Biochemist: The target is a ubiquinol-cytochrome C reductase hinge domain-containing protein from Bdelloidea.

Target sequence: MGIGGHKYHFNEAHIEKEMKGIGDTDPLTKLKEVCGNEPACDHYKQRLQQCTDRVNSKPWTKETCNEELLDFLHCVDECWSPHIFKYLK

Starting minibinder: DLSKEEEKALKELLKIFSKNPKLSKLPSAEELEKLFVELKKLSPSITPMEIARAILIYFQKKVKEKQ

Modelled complex:
């Protein structure tokens, strides 16, 4: 469980606006989508994409993108986690 | 009724709470188990690791807000 002390600054008003009108959609699925597009996570998304493109360009590299993926997911998890508890009854 | 993966994630979460005095005074083991069940019902695709991380992040933020 890689809980970091990272400080991210998410646009909470935008997240709340995007979550309006989701209807019966699974709120976690939408939160992950919205949070994955947060500018605070863009650096980690770009690092992951660059690593993925590099690895996919080579048929025989030992390199993986696990660290880049975990860094991106940690940012996204920090974004959606506080919001999901608002949907509990 | 937690799966084996959910039970493992809960045990790890309780271990983290017990090692951090600020966190250990917030939720009980029973409250944490209830949150696992409720989050799984809310989002069936959520994984036990995601549940544990969400709970930890949420309560860490609540501790900061009360300081």
């Amino acid at each position: 469980m890689g809980i970091g002390g990272h400080k991210y600054h998410f646009n909470e008003a935008h997240i709340e606006k995007e979550m309006k009108g989701i209807g019966d959609t699974d709120p976690l699925t939408k939160l992950k989508e919205v949070c994955g597009n947060e500018p605070a996570c863009d650096h980690y998304k770009q690092r992951l994409q660059q690593c993925t493109d590099r690895v996919n360009s080579k048929p025989w590299t030992k390199e993986t993108c696990n660290e880049e993926l975990l860094d991106f997911l940690h940012c996204v998890d920090e974004c959606w986690s506080p919001h999901i508890f608002k949907y509990l009854k | 009724d937690l799966s084996k993966e959910e039970e493992k994630a809960l045990k790890e979460l309780l271990k983290i709470f017990s090692k951090n005095p600020k966190l250990s005074k917030l939720p009980s083991a029973e409250e944490l188990e209830k949150l696992f069940v409720e989050l799984k019902k809310l989002s069936p695709s959520i994984t036990p690791m995601e549940i544990a991380r969400a709970i930890l992040i949420y309560f860490q933020k609540k501790v900061k807000e009360k300081q």

Structural biologist: All structures and mutation effects here are inferred from computational predictions rather than measured.

Biochemist: The first trial is L39F+R53M+I55K+Y58L. Binder L39 sits against target I84, F85 and L88, R53 forms a salt bridge with target D77, and I55 and Y58 meet target F85. What happens?

Structural biologist: Predicted binding is much weaker, and no reliable complex emerges. Reshaping the hydrophobic contacts around target F85, adding a charge there and removing the salt bridge could each contribute. The starting sequence remains the working design.

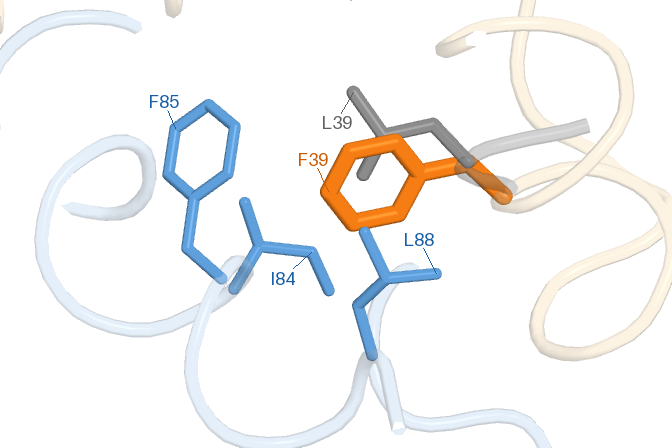
Binder L39F beside target I84, F85 and L88, with the old side chain gray, the new one orange and target residues blue. Only one of the repeated predictions is pictured each time, with dashes for its possible hydrogen bonds; only those that persist from model to model count as bonds in the text.

Biochemist: What about I57R? Binder I57, on helix 4, lies against target D77, E78 and S81.

Structural biologist: It is predicted to be tolerated, with no real change, and is not kept. The arginine makes a salt bridge with target E78, but binder K61 loses its hydrogen bond to that residue's backbone and its contact with target P82. Gain and loss may cancel.

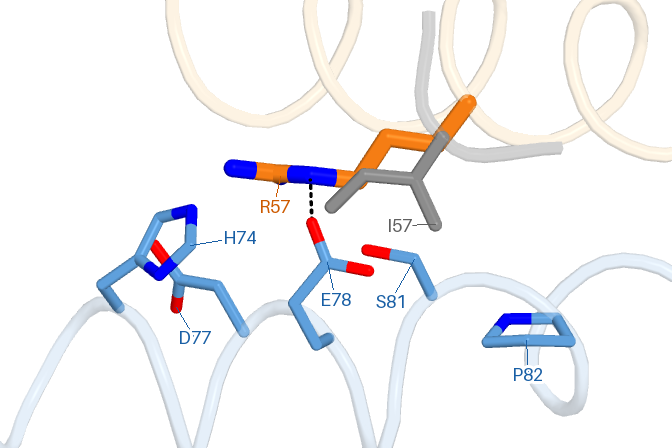
Binder I57R with target H74, D77, E78, S81 and P82.

Biochemist: R53K changes the helix 4 residue that pairs with target D77. How does lysine compare?

Structural biologist: Predicted binding is much stronger, and R53K enters the working design. The lysine keeps the salt bridge, rests against target D77 and hydrogen-bonds to target H74. Elsewhere, binder E38 gains contact with target L88. The shorter side chain seems to place its positive charge better for this site.

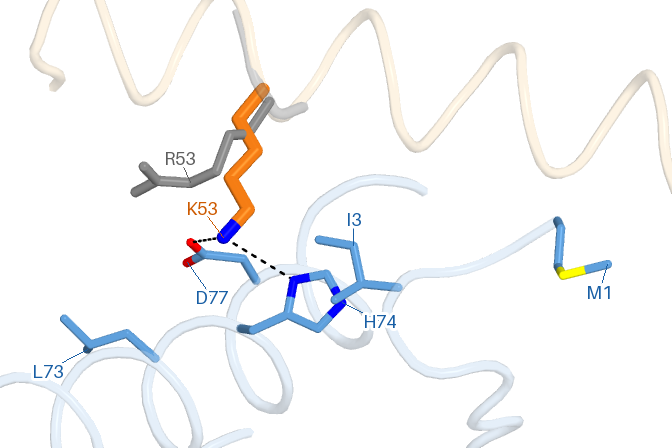
Binder R53K near target L73, H74 and D77.

Biochemist: On that background, what does Y58E do? The binder's tyrosine, also on helix 4, leans on target F85.

Structural biologist: The mutation is predicted to be severely damaging. The glutamate still touches target F85, and binder S45 gains a backbone hydrogen bond to target D26. However, binder K53 loses its bond to target H74, while binder S43 and A54 part from target L28 and S81, respectively. A carboxylate is probably a poor neighbor for the phenyl ring, unsettling the wider fit.

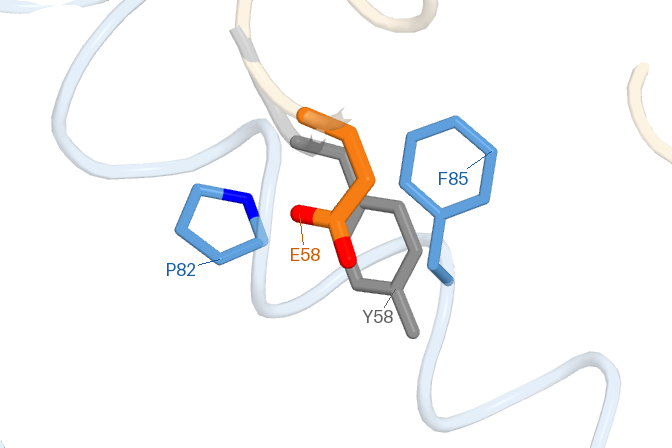
Binder Y58E beside target P82 and F85.

Biochemist: Next is E38K+E50V+I57V+K61N. Binder E38 touches target L88, and E50 pairs with target K32 while contacting W80. Binder I57 spans target D77, E78, S81 and P82, the last shared with binder K61.

Structural biologist: Predicted binding is weaker, and the binder docks differently. Its V50 now meets target D77 and E78, K38 hydrogen-bonds to the backbone of target K89, V57 retains only target P82, and N61 has no stable partner. Losing the salt bridge to target K32 may encourage the shift, though no mutation is isolated.

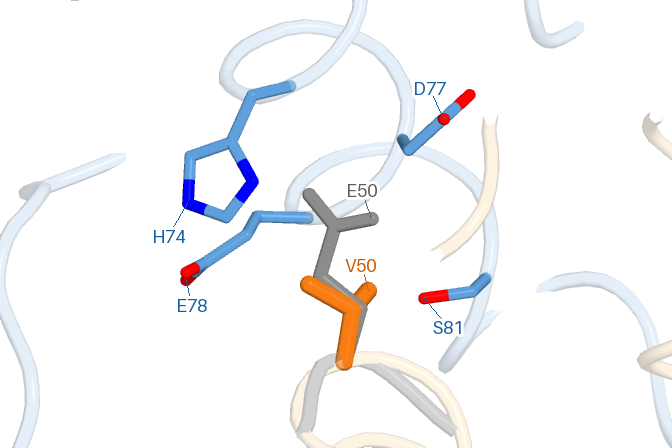
Binder E50V near target H74, D77, E78 and S81, with the old binder overlaid on the new pose.

Biochemist: And L39Q+A54M+I55L+I57G? Binder L39 and I55 cover the target's F85 patch, A54 fits against target W80 and S81, and I57 contacts the target helix between D77 and P82.

Structural biologist: Together they are predicted to be highly damaging, leaving no dependable binding mode. Glutamine brings polarity to a greasy patch, methionine may crowd alanine's space, and glycine tends to loosen helices. Any of these could matter.

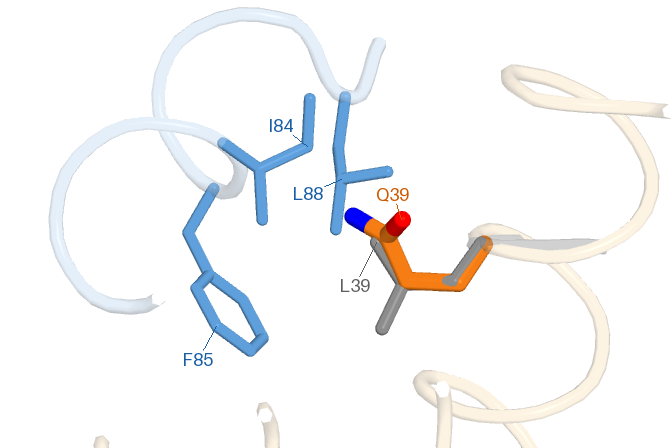
Binder L39Q with target I84, F85 and L88, the variant superimposed on the earlier pose.

Biochemist: S43R+S45R+I46T+I57V mostly concerns a binder loop. S43 hydrogen-bonds to target D26, S43 and I46 contact target L28, and S45 grazes target D26, L28 and T29. Binder I57 lies over target E78 and its neighbors. What follows?

Structural biologist: Predicted binding is far weaker, and the binder cannot be placed with confidence. Arginines might seem suited to the acidic target D26, but this loop may need a small hydrogen-bonding residue and a hydrophobic one more than extra charge.

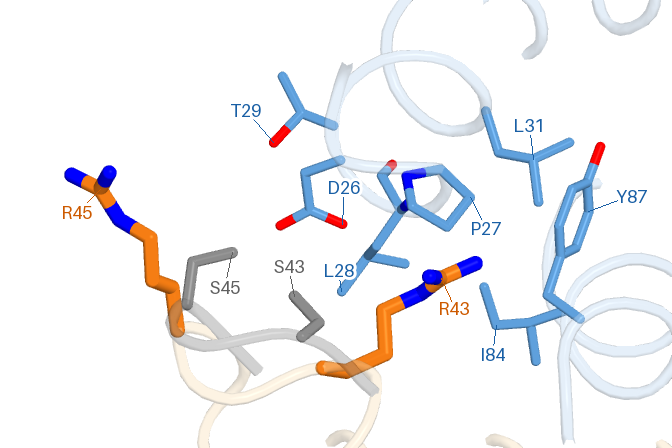
Binder S43R+S45R near target D26, L28 and T29, the variant laid over the earlier pose.

Biochemist: How about L39Y+S43V+P44K+K61V? Binder L39 meets target I84, F85 and L88, and S43 meets target D26 and L28. Binder P44 just brushes target D26, and K61 touches target P82.

Structural biologist: This set is predicted to be very damaging, with no trustworthy arrangement to inspect. Valine lacks serine's hydrogen-bonding hydroxyl, and tyrosine may be too large for leucine's place, but the effects cannot be separated.

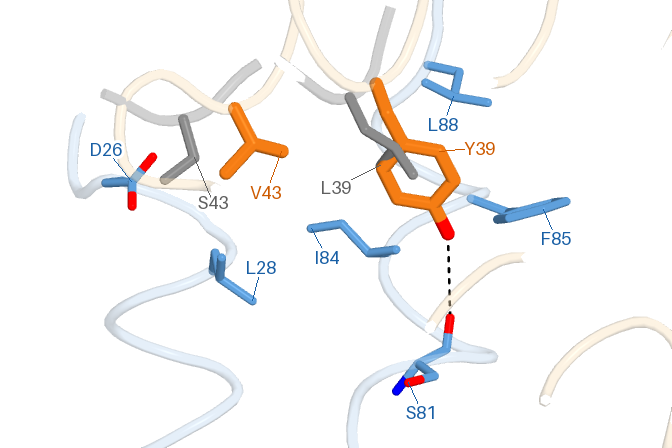
Binder L39Y+S43V with target D26, L28, I84, F85 and L88.

Biochemist: Then comes S43K+I46P+E50Y+I55T. Binder S43 bonds to target D26, I46 contacts target L28, E50 engages target K32 and W80, and I55 meets target F85.

Structural biologist: Predicted binding is much weaker, and the binder's position is uncertain. Plausibly, removing the charge partner of target K32, altering the loop and making a hydrophobic contact more polar disturbs too much at once.

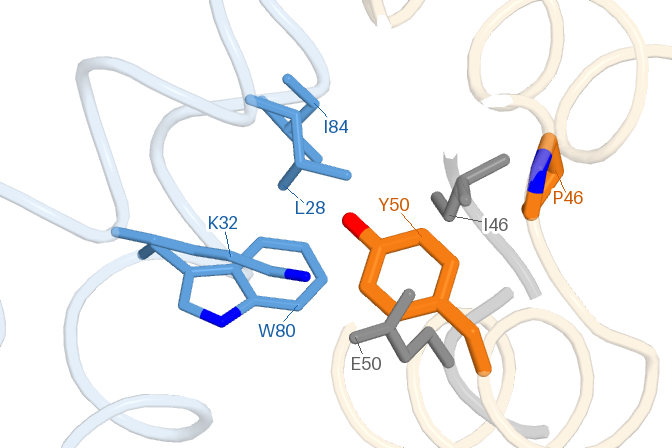
Binder E50Y+I46P near target L28, K32, W80 and I84, the variant overlaid on the earlier pose.

Biochemist: What of E38A+P44K+M49Q+K64R? Binder E38, on helix 3, contacts target L88, and P44 skims target D26. Binder M49 and K64, on helix 4, have no consistent target contact.

Structural biologist: The combination is predicted to be advantageous, and all four mutations join R53K in the working design. Binder A38 still meets target L88, K44 grazes target D26, R64 brushes target G4, and Q49 has no steady partner. These contacts do not readily explain the gain, and no single mutation can take credit.

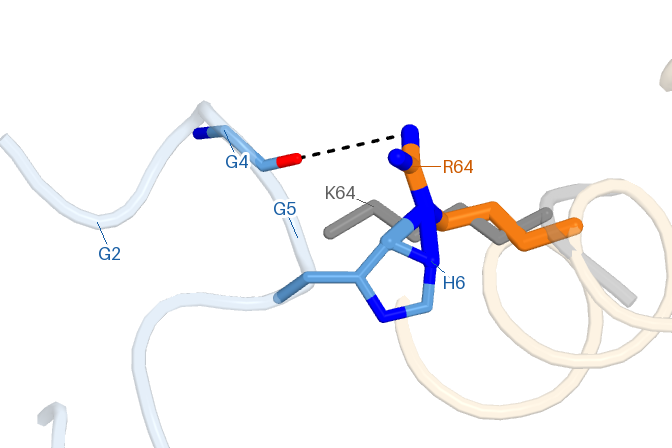
Binder K64R near target G2, G4, G5 and H6.

Biochemist: From there, consider L35A+A54G+I57V+Y58F. Binder L35 and Y58 touch target F85, A54 meets target W80 and S81, and I57 reaches target D77, E78, S81 and P82.

Structural biologist: Predicted binding is far weaker, without a convincing complex. Every mutation trims a side chain, so together they may leave gaps at the interface, while glycine could also destabilize helix 4.

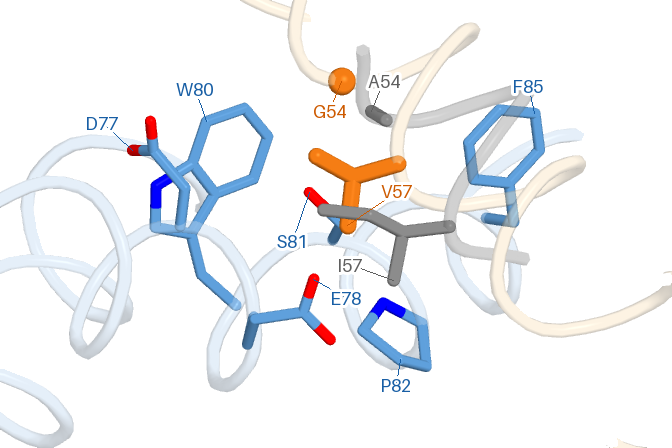
Binder I57V+A54G with target D77, E78, W80, S81 and P82.

Biochemist: And L39M+S43Y+E50K+A54P? Binder L39 sits in the target's F85 patch, S43 bonds to target D26, E50 pairs with target K32, and A54 abuts target W80 and S81.

Structural biologist: That is predicted to be severely damaging, and no clear docking emerges. Likely liabilities include proline within a helix, a lysine facing target K32 and a bulky ring in serine's place.

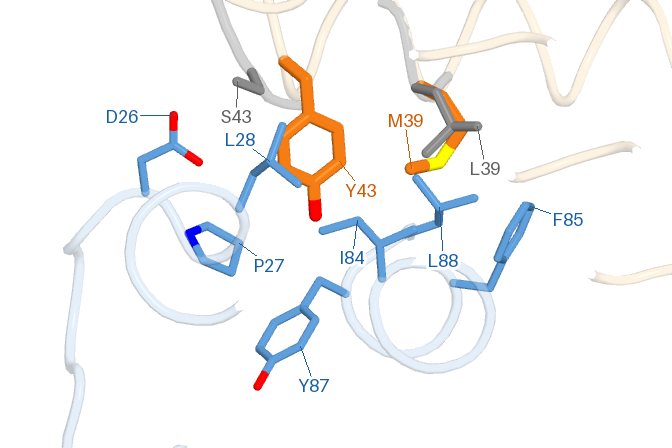
Binder S43Y+L39M near target D26, L28, I84, F85 and L88, the variant placed on the earlier pose.

Biochemist: Y58E returns, now in the updated working design, where the tyrosine still contacts target F85. How does it fare here?

Structural biologist: Predicted binding is weaker, though the drop is smaller than before. The glutamate stays against target F85, and binder A54 gains contact with that ring. Both backgrounds suggest that keeping a contact is not enough when its chemistry is mismatched.

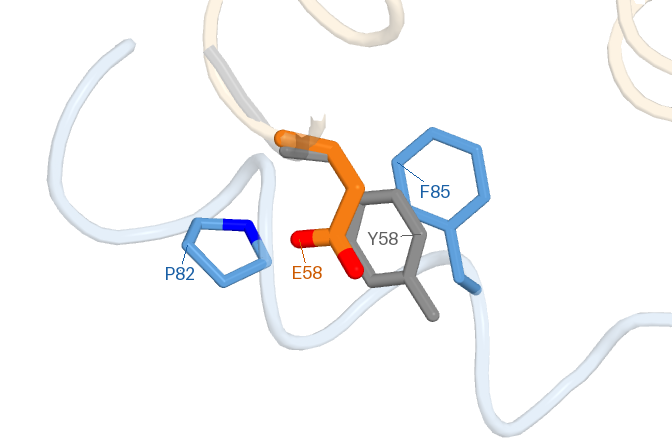
Binder Y58E next to target P82 and F85.

Biochemist: What does L14K do? Binder L14 is on helix 1 and has no regular contact with the target.

Structural biologist: Predicted binding is essentially unchanged, so the working design keeps leucine. Lysine finds no partner either, probably because the position is remote from the interface.

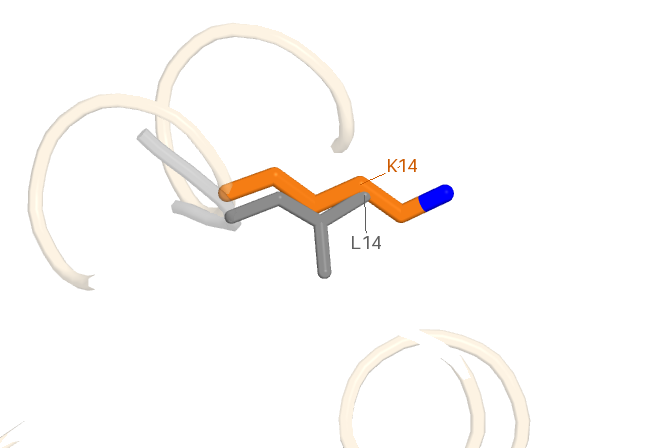
Binder L14K, with no target residue near enough to draw.

Biochemist: Now take S43F+A54Y+Y58W+K61I. Binder S43 contacts target D26 and L28, A54 target W80 and S81, Y58 target F85, and K61 target P82.

Structural biologist: These are predicted to be highly damaging, and the complex is too uncertain to describe. Larger rings offer more hydrophobic surface, but may not fit where serine and alanine sit close to the target.

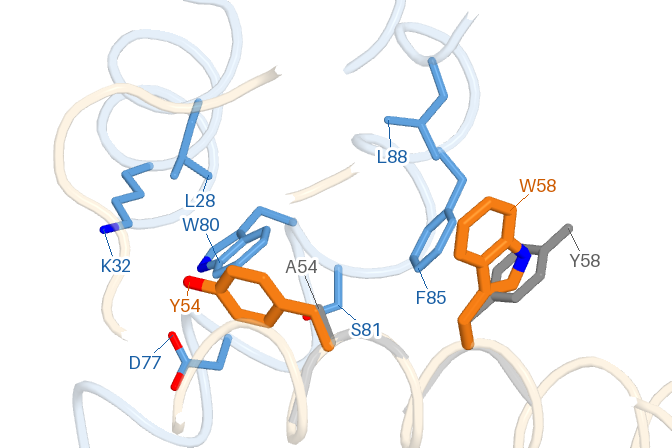
Binder A54Y+Y58W near target W80, S81 and F85, the variant aligned to the earlier pose.

Biochemist: What about K53L+A54N+I57R+Y58M, all on helix 4? Binder K53 bonds to target H74 and D77, A54 and I57 line the target helix around S81, and Y58 meets target F85.

Structural biologist: Predicted binding is much weaker, with no credible bound arrangement. I57R alone is tolerated in the starting design, which casts suspicion on the other mutations, although the background differs.

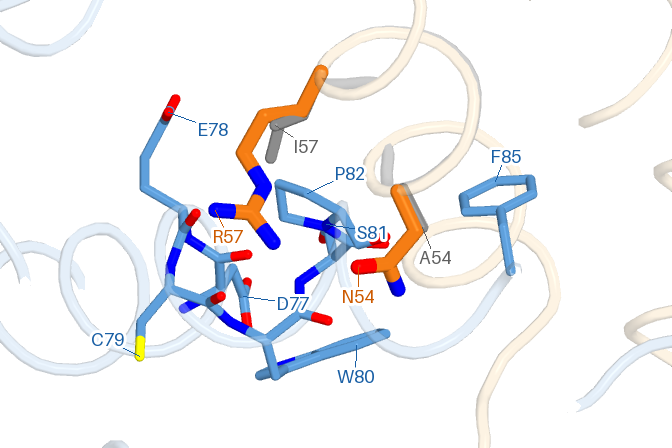
Binder I57R+A54N near target D77, E78, W80 and S81, the variant superimposed on the earlier pose.

Biochemist: Q60G is on that same binder helix, at a position without a lasting target contact. What is the result?

Structural biologist: It is predicted to be tolerated, but brings no clear gain and is not carried forward. The glycine only brushes target I3. Presumably the glutamine contributes little to the interface.

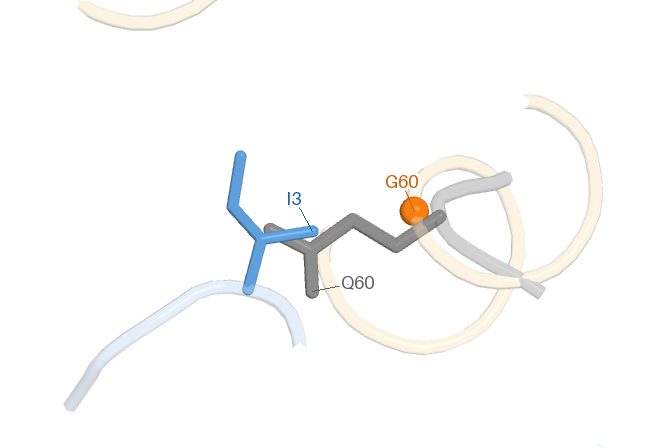
Binder Q60G beside target I3.

Biochemist: And N20D? Binder N20 lies in a loop and has no stable partner on the target.

Structural biologist: Predicted binding stays about the same, as the aspartate likewise makes no steady contact. Its charge is probably too distant to matter, and the working design keeps asparagine.

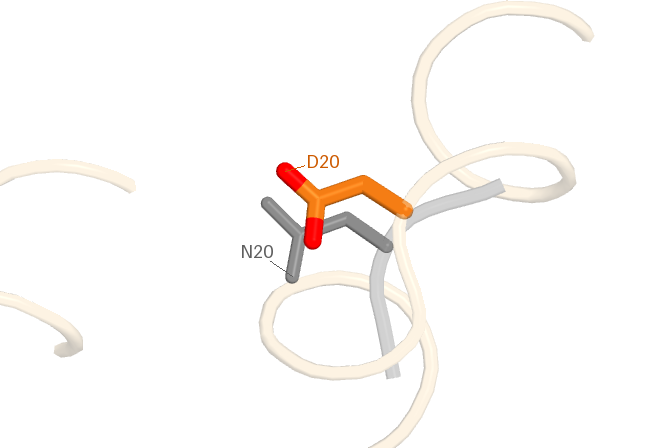
Binder N20D, with no target residue within drawing distance.

Biochemist: What happens with K53L alone? Binder K53 lies against target D77, forms a salt bridge with it and hydrogen-bonds to target H74.

Structural biologist: Predicted binding is far weaker. Leucine still touches target D77 but makes neither polar interaction. Together with R53K, this suggests that the site rewards both a positive charge and its precise placement.

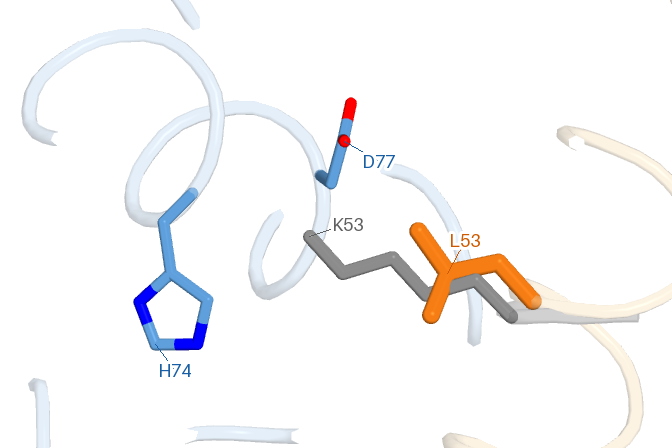
Binder K53L with target H74 and D77.

Biochemist: Which design comes out best overall?

Structural biologist: The one carrying E38A+P44K+M49Q+R53K+K64R. Its predicted binding is much stronger than that of the starting design, and its interface is modelled with confidence.

Final sequence: DLSKEEEKALKELLKIFSKNPKLSKLPSAEELEKLFVALKKLSKSITPQEIAKAILIYFQKKVREKQ

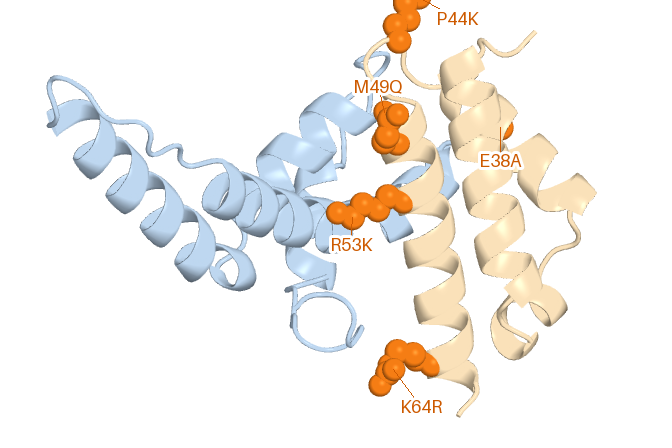
The whole final complex, with the target pale blue, the binder pale orange and side chains that differ from the start as orange spheres.

Biochemist: So what does this target want from a binder?

Structural biologist: The predictions favor hydrophobic cover for target I84, F85, Y87 and L88, supplied by binder L35, A38, L39, L42, I55 and Y58. Polar anchors lie alongside: binder K53 with target H74 and D77, binder E50 with target K32, and binder S43 with target D26. A small binder A54 fits against target W80 and S81, while binder I46 covers target L28, and binder I57 and K61 meet target P82.

Single mutations give the firmest lessons: lysine over arginine or leucine at binder position 53, tyrosine over glutamate at 58, and room for arginine at 57 in the starting design. The combined mutations argue more tentatively against charged or polar replacements facing target F85, bulk at binder positions 43 and 54, loss of the acid at 50, and glycine or proline on the contacting face of helix 4.